Mutating a minibinder against ribosomal protein L29

The target was protein L29 of the large (50S) ribosomal subunit of Acetobacterium, or possibly one domain of it. Its binding site was a largely helical surface, where a hydrophobic patch lay beside a stretch rich in acidic side chains.

Target sequence: MNELSKLNDVELKNKLASLKEDLEDVENERSFIFKQSGMHVSSGKIVAQMEEFDAEIKKLNKSITECDEEINGRNR

Starting minibinder, 80 residues: PSEEEIKEAGFRLIFLISERFQPYIDRPGEPEARAFFSAAVTVAEAAIRYIERNAPDNPELKEIVEILRQIARRHERLLQ

Co-folded model of the target and the binder:
Amino acid sequence: MNELSKLNDVELKNKLASLKEDLEDVENERSFIFKQSGMHVSSGKIVAQMEEFDAEIKKLNKSITECDEEINGRNR
Amino acid sequence: PSEEEIKEAGFRLIFLISERFQPYIDRPGEPEARAFFSAAVTVAEAAIRYIERNAPDNPELKEIVEILRQIARRHERLLQ
């Protein structure tokens, strides 16, 4: 039984909305840092940070999918 | 400081917060993580206030303010 099953319907929908908001924020942050990177920071640190953003985005997409599946399972 | 110096400092602040956030993303309840989230909110909000007082109409600085607001919001959620 996963952790999502402990949330009521309102809590689950709020978590999904929060995850989608987090995804958008991470994507904006990634884009901002990438386009500004030629100004100030060594390419090695930028590459490492882009890899961390990509990993975080992957985790967020997986969590969003899990929330969507839990919501759909409850309703149908 | 000039608007260009403010822009450079803003970028470096955003990058620093992003870099230091990564170790805490999977451990948000730990005391060190909570201390980091709280400090990040405080500094981001201070930077936003400074930019809005001193260079409110600079579009590049408005972008920095937008990113800082997103950072503060996310870190605050982790503190709840």

The binder met this surface with helices 1 and 3. Its F11, I14, F15, I64 and I67 gathered around target F32, I33 and I46, while its R73, R74 and R77 faced acidic residues. In each trial, a script mutated the parent sequence, meaning the best design so far. All structures were predicted, and every outcome came from comparing computed interface scores, with nothing measured.

Trial 1 combined I25->R in helix 1 with I67->N in helix 3. Binder I25 had rested against target E56, and I67 against target N28 and F32. The pair was predicted to impair binding. R25 still touched E56, but N67 lost N28, and binder R73 lost its salt bridges. A polar amide may have been a poor neighbor for the F32 ring, although neither mutation was tested alone.

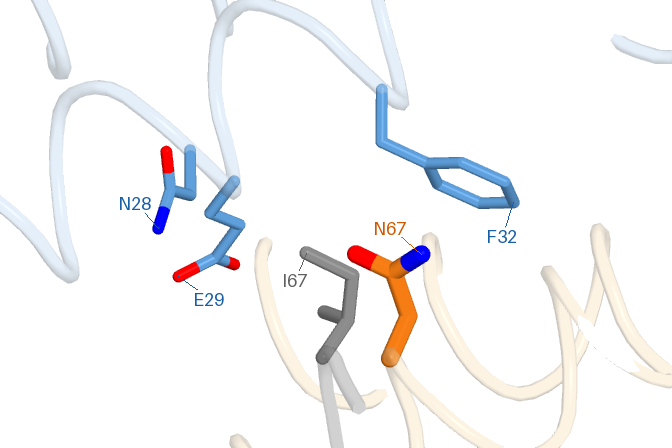
Binder I67->N near target N28, E29 and F32, with the old side chain in gray, the new one in orange and target residues in blue. Each close-up shows one of several predicted models, with close polar atoms joined by dashes; the discussion ignores those that don't recur across predictions.

Trial 2 made S18->Q in binder helix 1, where the serine had hydrogen-bonded to target E29. The variant scored far below the parent sequence. It could not be placed reliably on the target, so its contacts were unknown. Possibly the longer side chain needed more room than this spot offered.

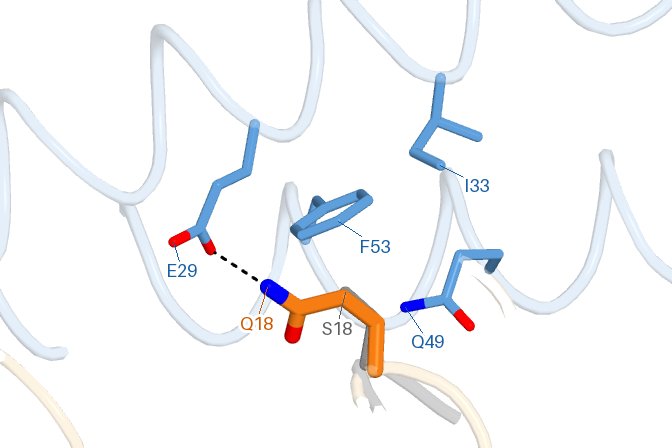
Binder S18->Q with target E29, I33, Q49 and F53.

In trial 3, I25->K replaced the isoleucine lying against target E56. The score was essentially unchanged, and the mutation was not kept. K25 formed a salt bridge with target E52. Such charge pairs often bring little net gain, since both partners already interact well with water.

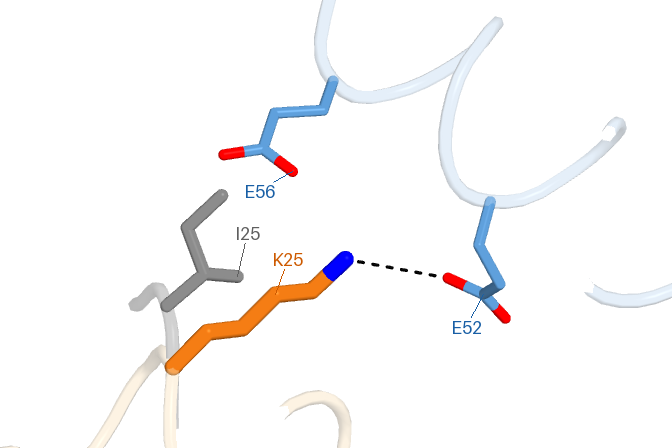
Binder I25->K beside target E52 and E56.

Trial 4 paired Q22->N with R74->Y. Binder Q22 had touched target E52, and R74 had formed a salt bridge with target E56. The predicted effect was strongly negative, and no dependable arrangement of the complex emerged. Removing a positive charge from acidic surroundings was a plausible cause, but the shorter amide at position 22 could also have contributed.

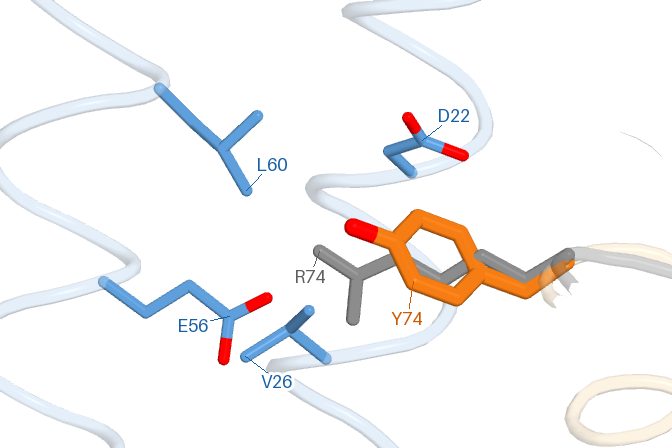
Binder R74->Y, overlaid on the parent's pose, with target D22, V26, E56 and L60.

Trial 5 returned to the binder serine that bonded to target E29, this time with S18->H. The mutation was expected to hurt. Histidine kept the hydrogen bond and leaned on target E29 and F53, yet binder F11 lost contact with target H40, and binder I14 with target I33. As with glutamine, extra bulk at this position may have disturbed the seating of helix 1.

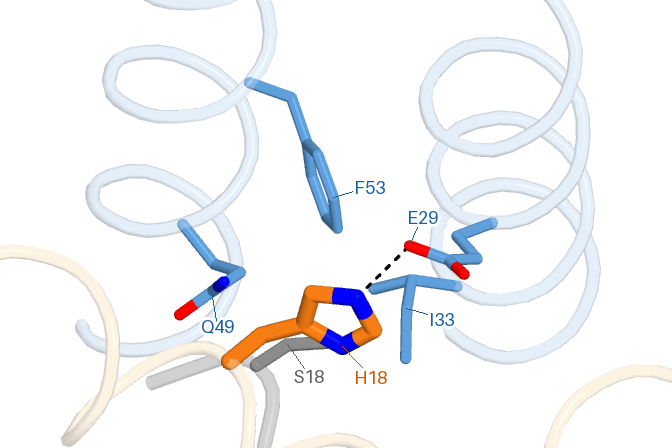
Binder S18->H among target E29, I33, Q49 and F53.

Trial 6 introduced R12->S and F15->D in helix 1. R12 had hydrogen-bonded to the backbone of target H40, while F15 had nestled among target I33, V41, K45, I46 and Q49. By the score, the variant was far inferior, and its position on the target was uncertain. Burying a carboxylate among nonpolar groups is costly, which made F15->D the likelier cause, though the trial did not separate the two.

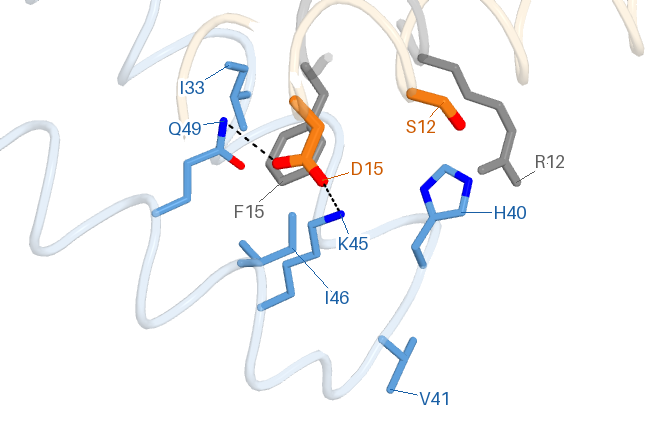
Binder F15->D and R12->S with target I33, H40, V41, K45, I46 and Q49.

Trial 7 tested E19->S with R73->Y. Binder E19 had paired with target K45, and R73 with target E21 and D25. This design scored below the parent sequence. S19 only grazed target Q49, and Y73 hardly reached E21. The loss of complementary charges on both helices probably accounted for the decline, in unknown proportions.

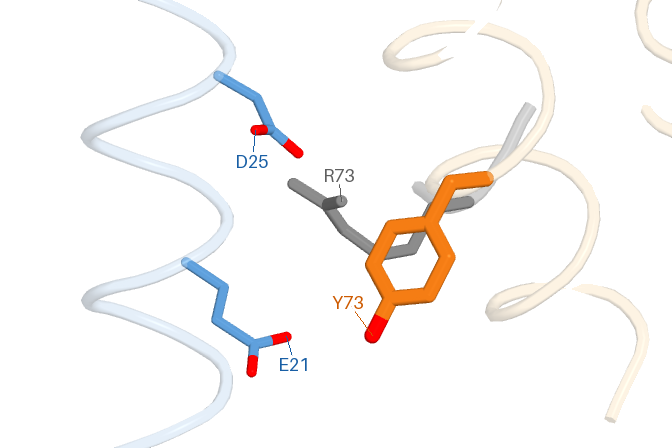
Binder R73->Y beside target E21 and D25.

In trial 8, I71->F changed a helix 3 residue that had rested on target E29. Its predicted effect was negative. The ring touched the same glutamate and found no new partner, while binder R73 lost its salt bridge to target E21. The larger side chain may have nudged the helix without offering anything in return.

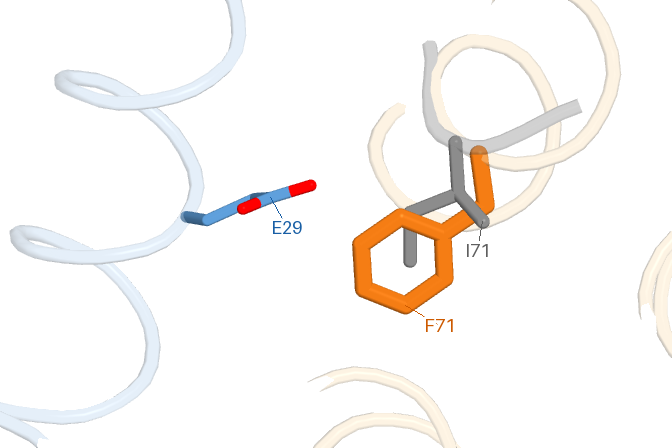
Binder I71->F next to target E29.

Trial 9 made I64->T in helix 3, where the isoleucine had contacted target F32. The mutation was predicted to improve binding, and the variant became the parent sequence. Threonine, also branched but smaller and more polar, stayed against F32, while binder R73 lost its salt bridge to target E21. These contacts did not explain the gain.

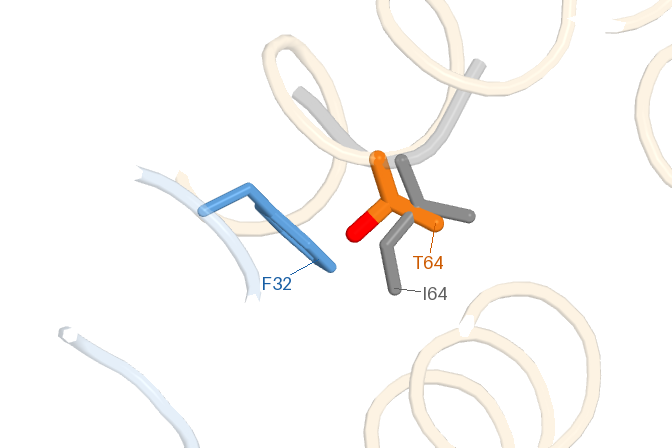
Binder I64->T next to target F32.

Trial 10 added I67->V and R73->K. In the parent sequence, I67 touched target N28 and F32, and R73 only brushed target D25. Together the mutations were expected to hurt. K73 made a salt bridge with target E21, but V67 no longer reached N28. Asparagine had lost the same contact in trial 1, suggesting that position 67 needed some reach, although both trials included another mutation.

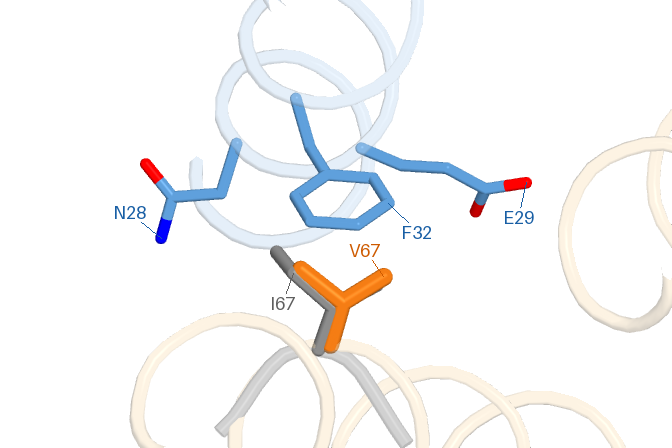
Binder I67->V with target N28, E29 and F32.

Trial 11 tried Q22->F in helix 1, replacing the glutamine that lay against target E52. It scored about level with the parent sequence and was set aside. The ring spread across target Q49, E52, F53 and E56. Elsewhere, binder R73 regained its salt bridge to target E21, and binder R77 lost one to target D25. Broader contact did not by itself raise the score.

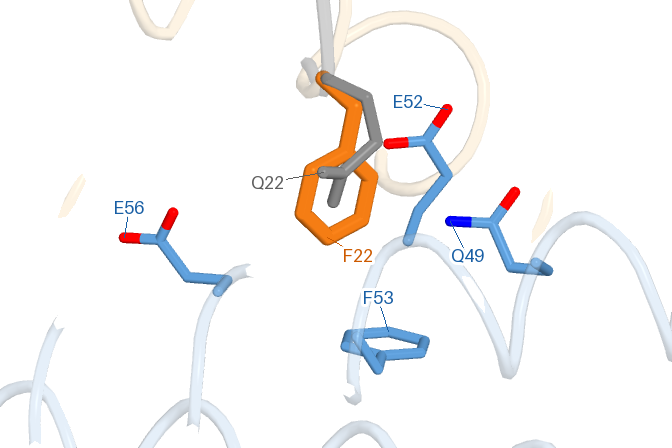
Binder Q22->F with target Q49, E52, F53 and E56.

Trial 12 combined Q22->F with R77->K. Binder Q22 had touched target E52, and R77, near the end of helix 3, had paired with target E21, D22 and D25. The variant was superior by the score, and both mutations joined I64->T in the parent sequence. F22 sat as in trial 11. K77 kept the bridges to E21 and D22 and hydrogen-bonded to the side chain and backbone of the target's S18. Comparison with trial 11 pointed to lysine as the difference, perhaps because its compact charged tip fitted better, but whether it needed F22 was untested.

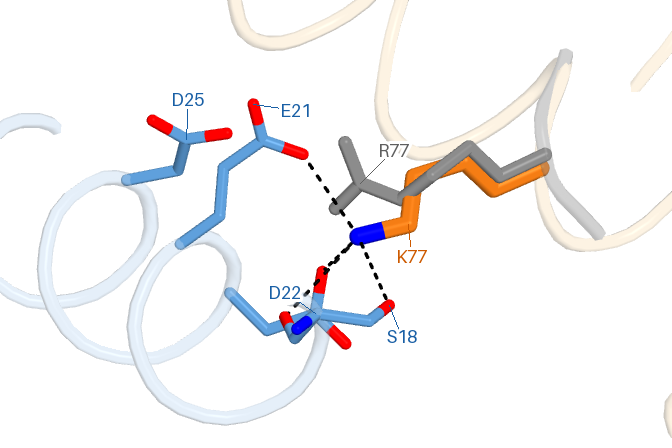
Binder R77->K with target S18, E21, D22 and D25.

Trial 13 brought together D26->V and R73->Y. Salt bridges had linked binder D26 to target K59, and R73 to target E21 and D25. The pair was predicted to impair binding severely, and the model gave no trustworthy placement. Both variants carrying Y73 had now scored lower, consistent with a need for positive charge there, though neither isolated it.

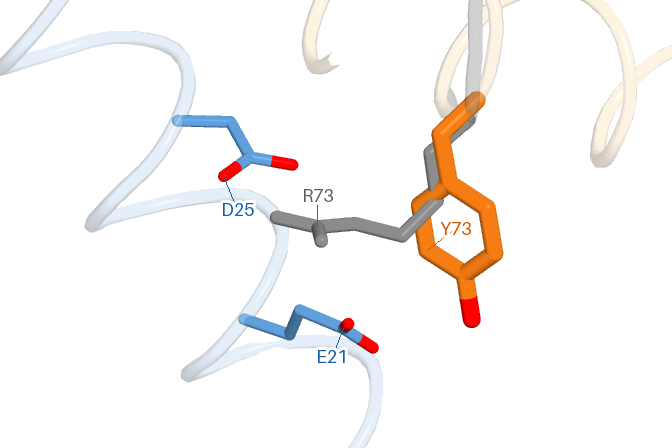
Binder R73->Y with target E21 and D25.

Trial 14 made E63->G and I67->M in helix 3. E63 had touched target F32 and paired with target K35, while I67 had lain across target N28, E29 and F32. The predicted effect was neutral, and the parent sequence stayed. G63 lost the salt bridge and scarcely met F32, whereas M67 preserved the isoleucine's contacts. Methionine's reach may have sufficed, or opposing effects may have cancelled.

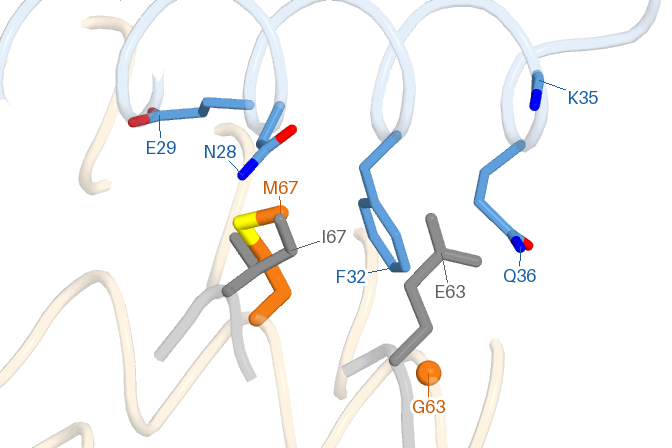
Binder I67->M and E63->G with target N28, E29, F32, K35 and Q36.

In trial 15, Y24->A altered a helix 1 residue that had no consistent contact with the target. The variant scored above the parent sequence and replaced it. Alanine likewise made no lasting contact, but binder S18 gave up its hydrogen bond to target E29 and came against target F53. Binder I25 and D26 also parted from target E56 and K59. Removing the large ring may have let the helix settle differently, an indirect effect that the contacts could not establish.

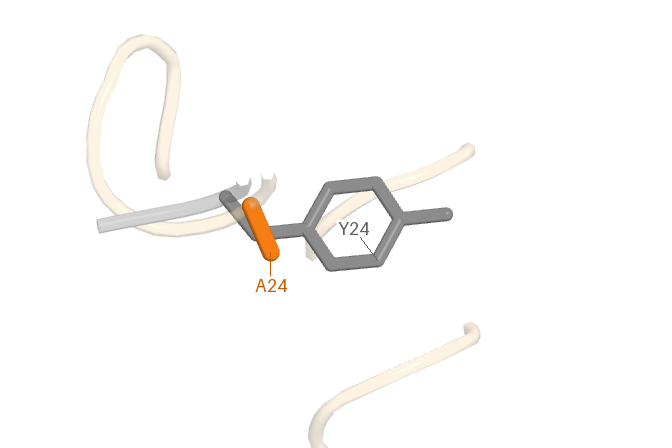
Binder Y24->A, with no target residue near enough to be drawn.

Trial 16 applied F22->L to the binder ring covering target Q49, E52, F53 and E56. This mutation was expected to hurt greatly. Leucine kept the other partners but lost Q49, and the contacts that binder S18, I25 and D26 had shed in trial 15 returned. Hydrophobicity alone seemed insufficient, and the flat ring may have supported the helix's newer seating.

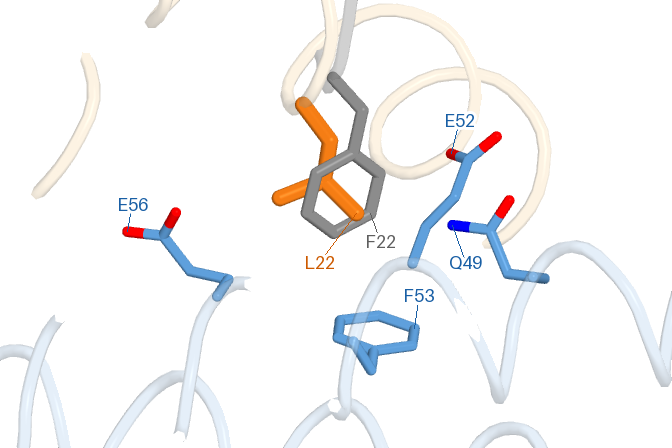
Binder F22->L with target Q49, E52, F53 and E56.

Trial 17 applied F22->H to the same ring, which lay over target Q49, E52, F53 and E56. The result was inferior by the score. Histidine hydrogen-bonded to Q49 and still touched the rest, but binder S18 lost target F53, and binder F11 lost target S37. A smaller, more polar ring may have been a partial substitute, which would fit a milder decline than with leucine.

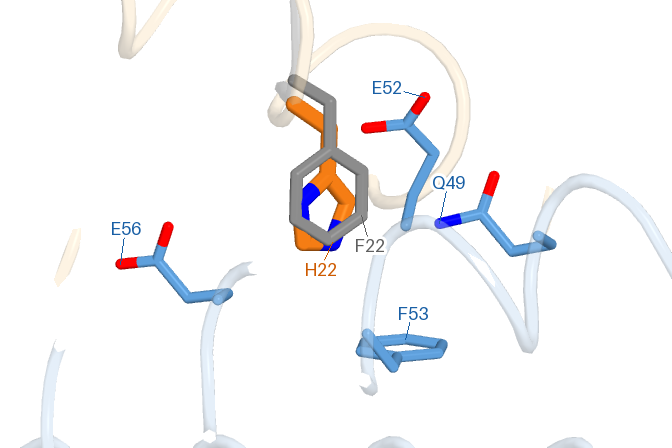
Binder F22->H with target Q49, E52, F53 and E56.

The best design overall came from trial 15 and carried Q22->F, Y24->A, I64->T and R77->K. It scored far above the starting design, and its interface was predicted with confidence.

Final sequence: PSEEEIKEAGFRLIFLISERFFPAIDRPGEPEARAFFSAAVTVAEAAIRYIERNAPDNPELKETVEILRQIARRHEKLLQ

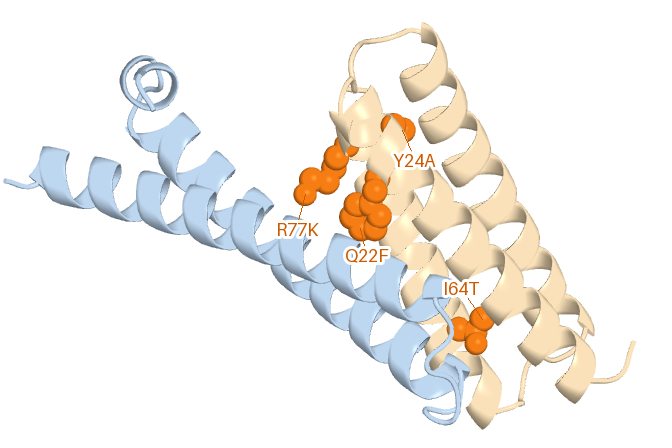
The whole final complex, with the target in pale blue, the binder in pale orange and side chains that differ from the start as orange spheres.

Against this target, the predictions favored a hydrophobic center, with binder F11, I14, F15 and I67 covering the patch around target F32, I33 and I46. Position 67 appeared to suit a nonpolar side chain long enough to reach target N28. Smaller residues were preferred at several binder positions: serine at 18, alanine at 24, threonine at 64, and isoleucine over phenylalanine at 71. At binder position 22, phenylalanine was neutral when first introduced, but in the final background it outscored histidine and especially leucine.

Around that center, the favored design matched charges. Binder R73 and K77 faced the acidic cluster of target E21, D22 and D25, binder R74 paired with target E29, and binder E19 with target K45. The predictions argued against enlarging binder position 18 and, on the weaker evidence of paired mutations, against an acid at 15, a short side chain at 67, or tyrosine in place of the arginines at 73 and 74.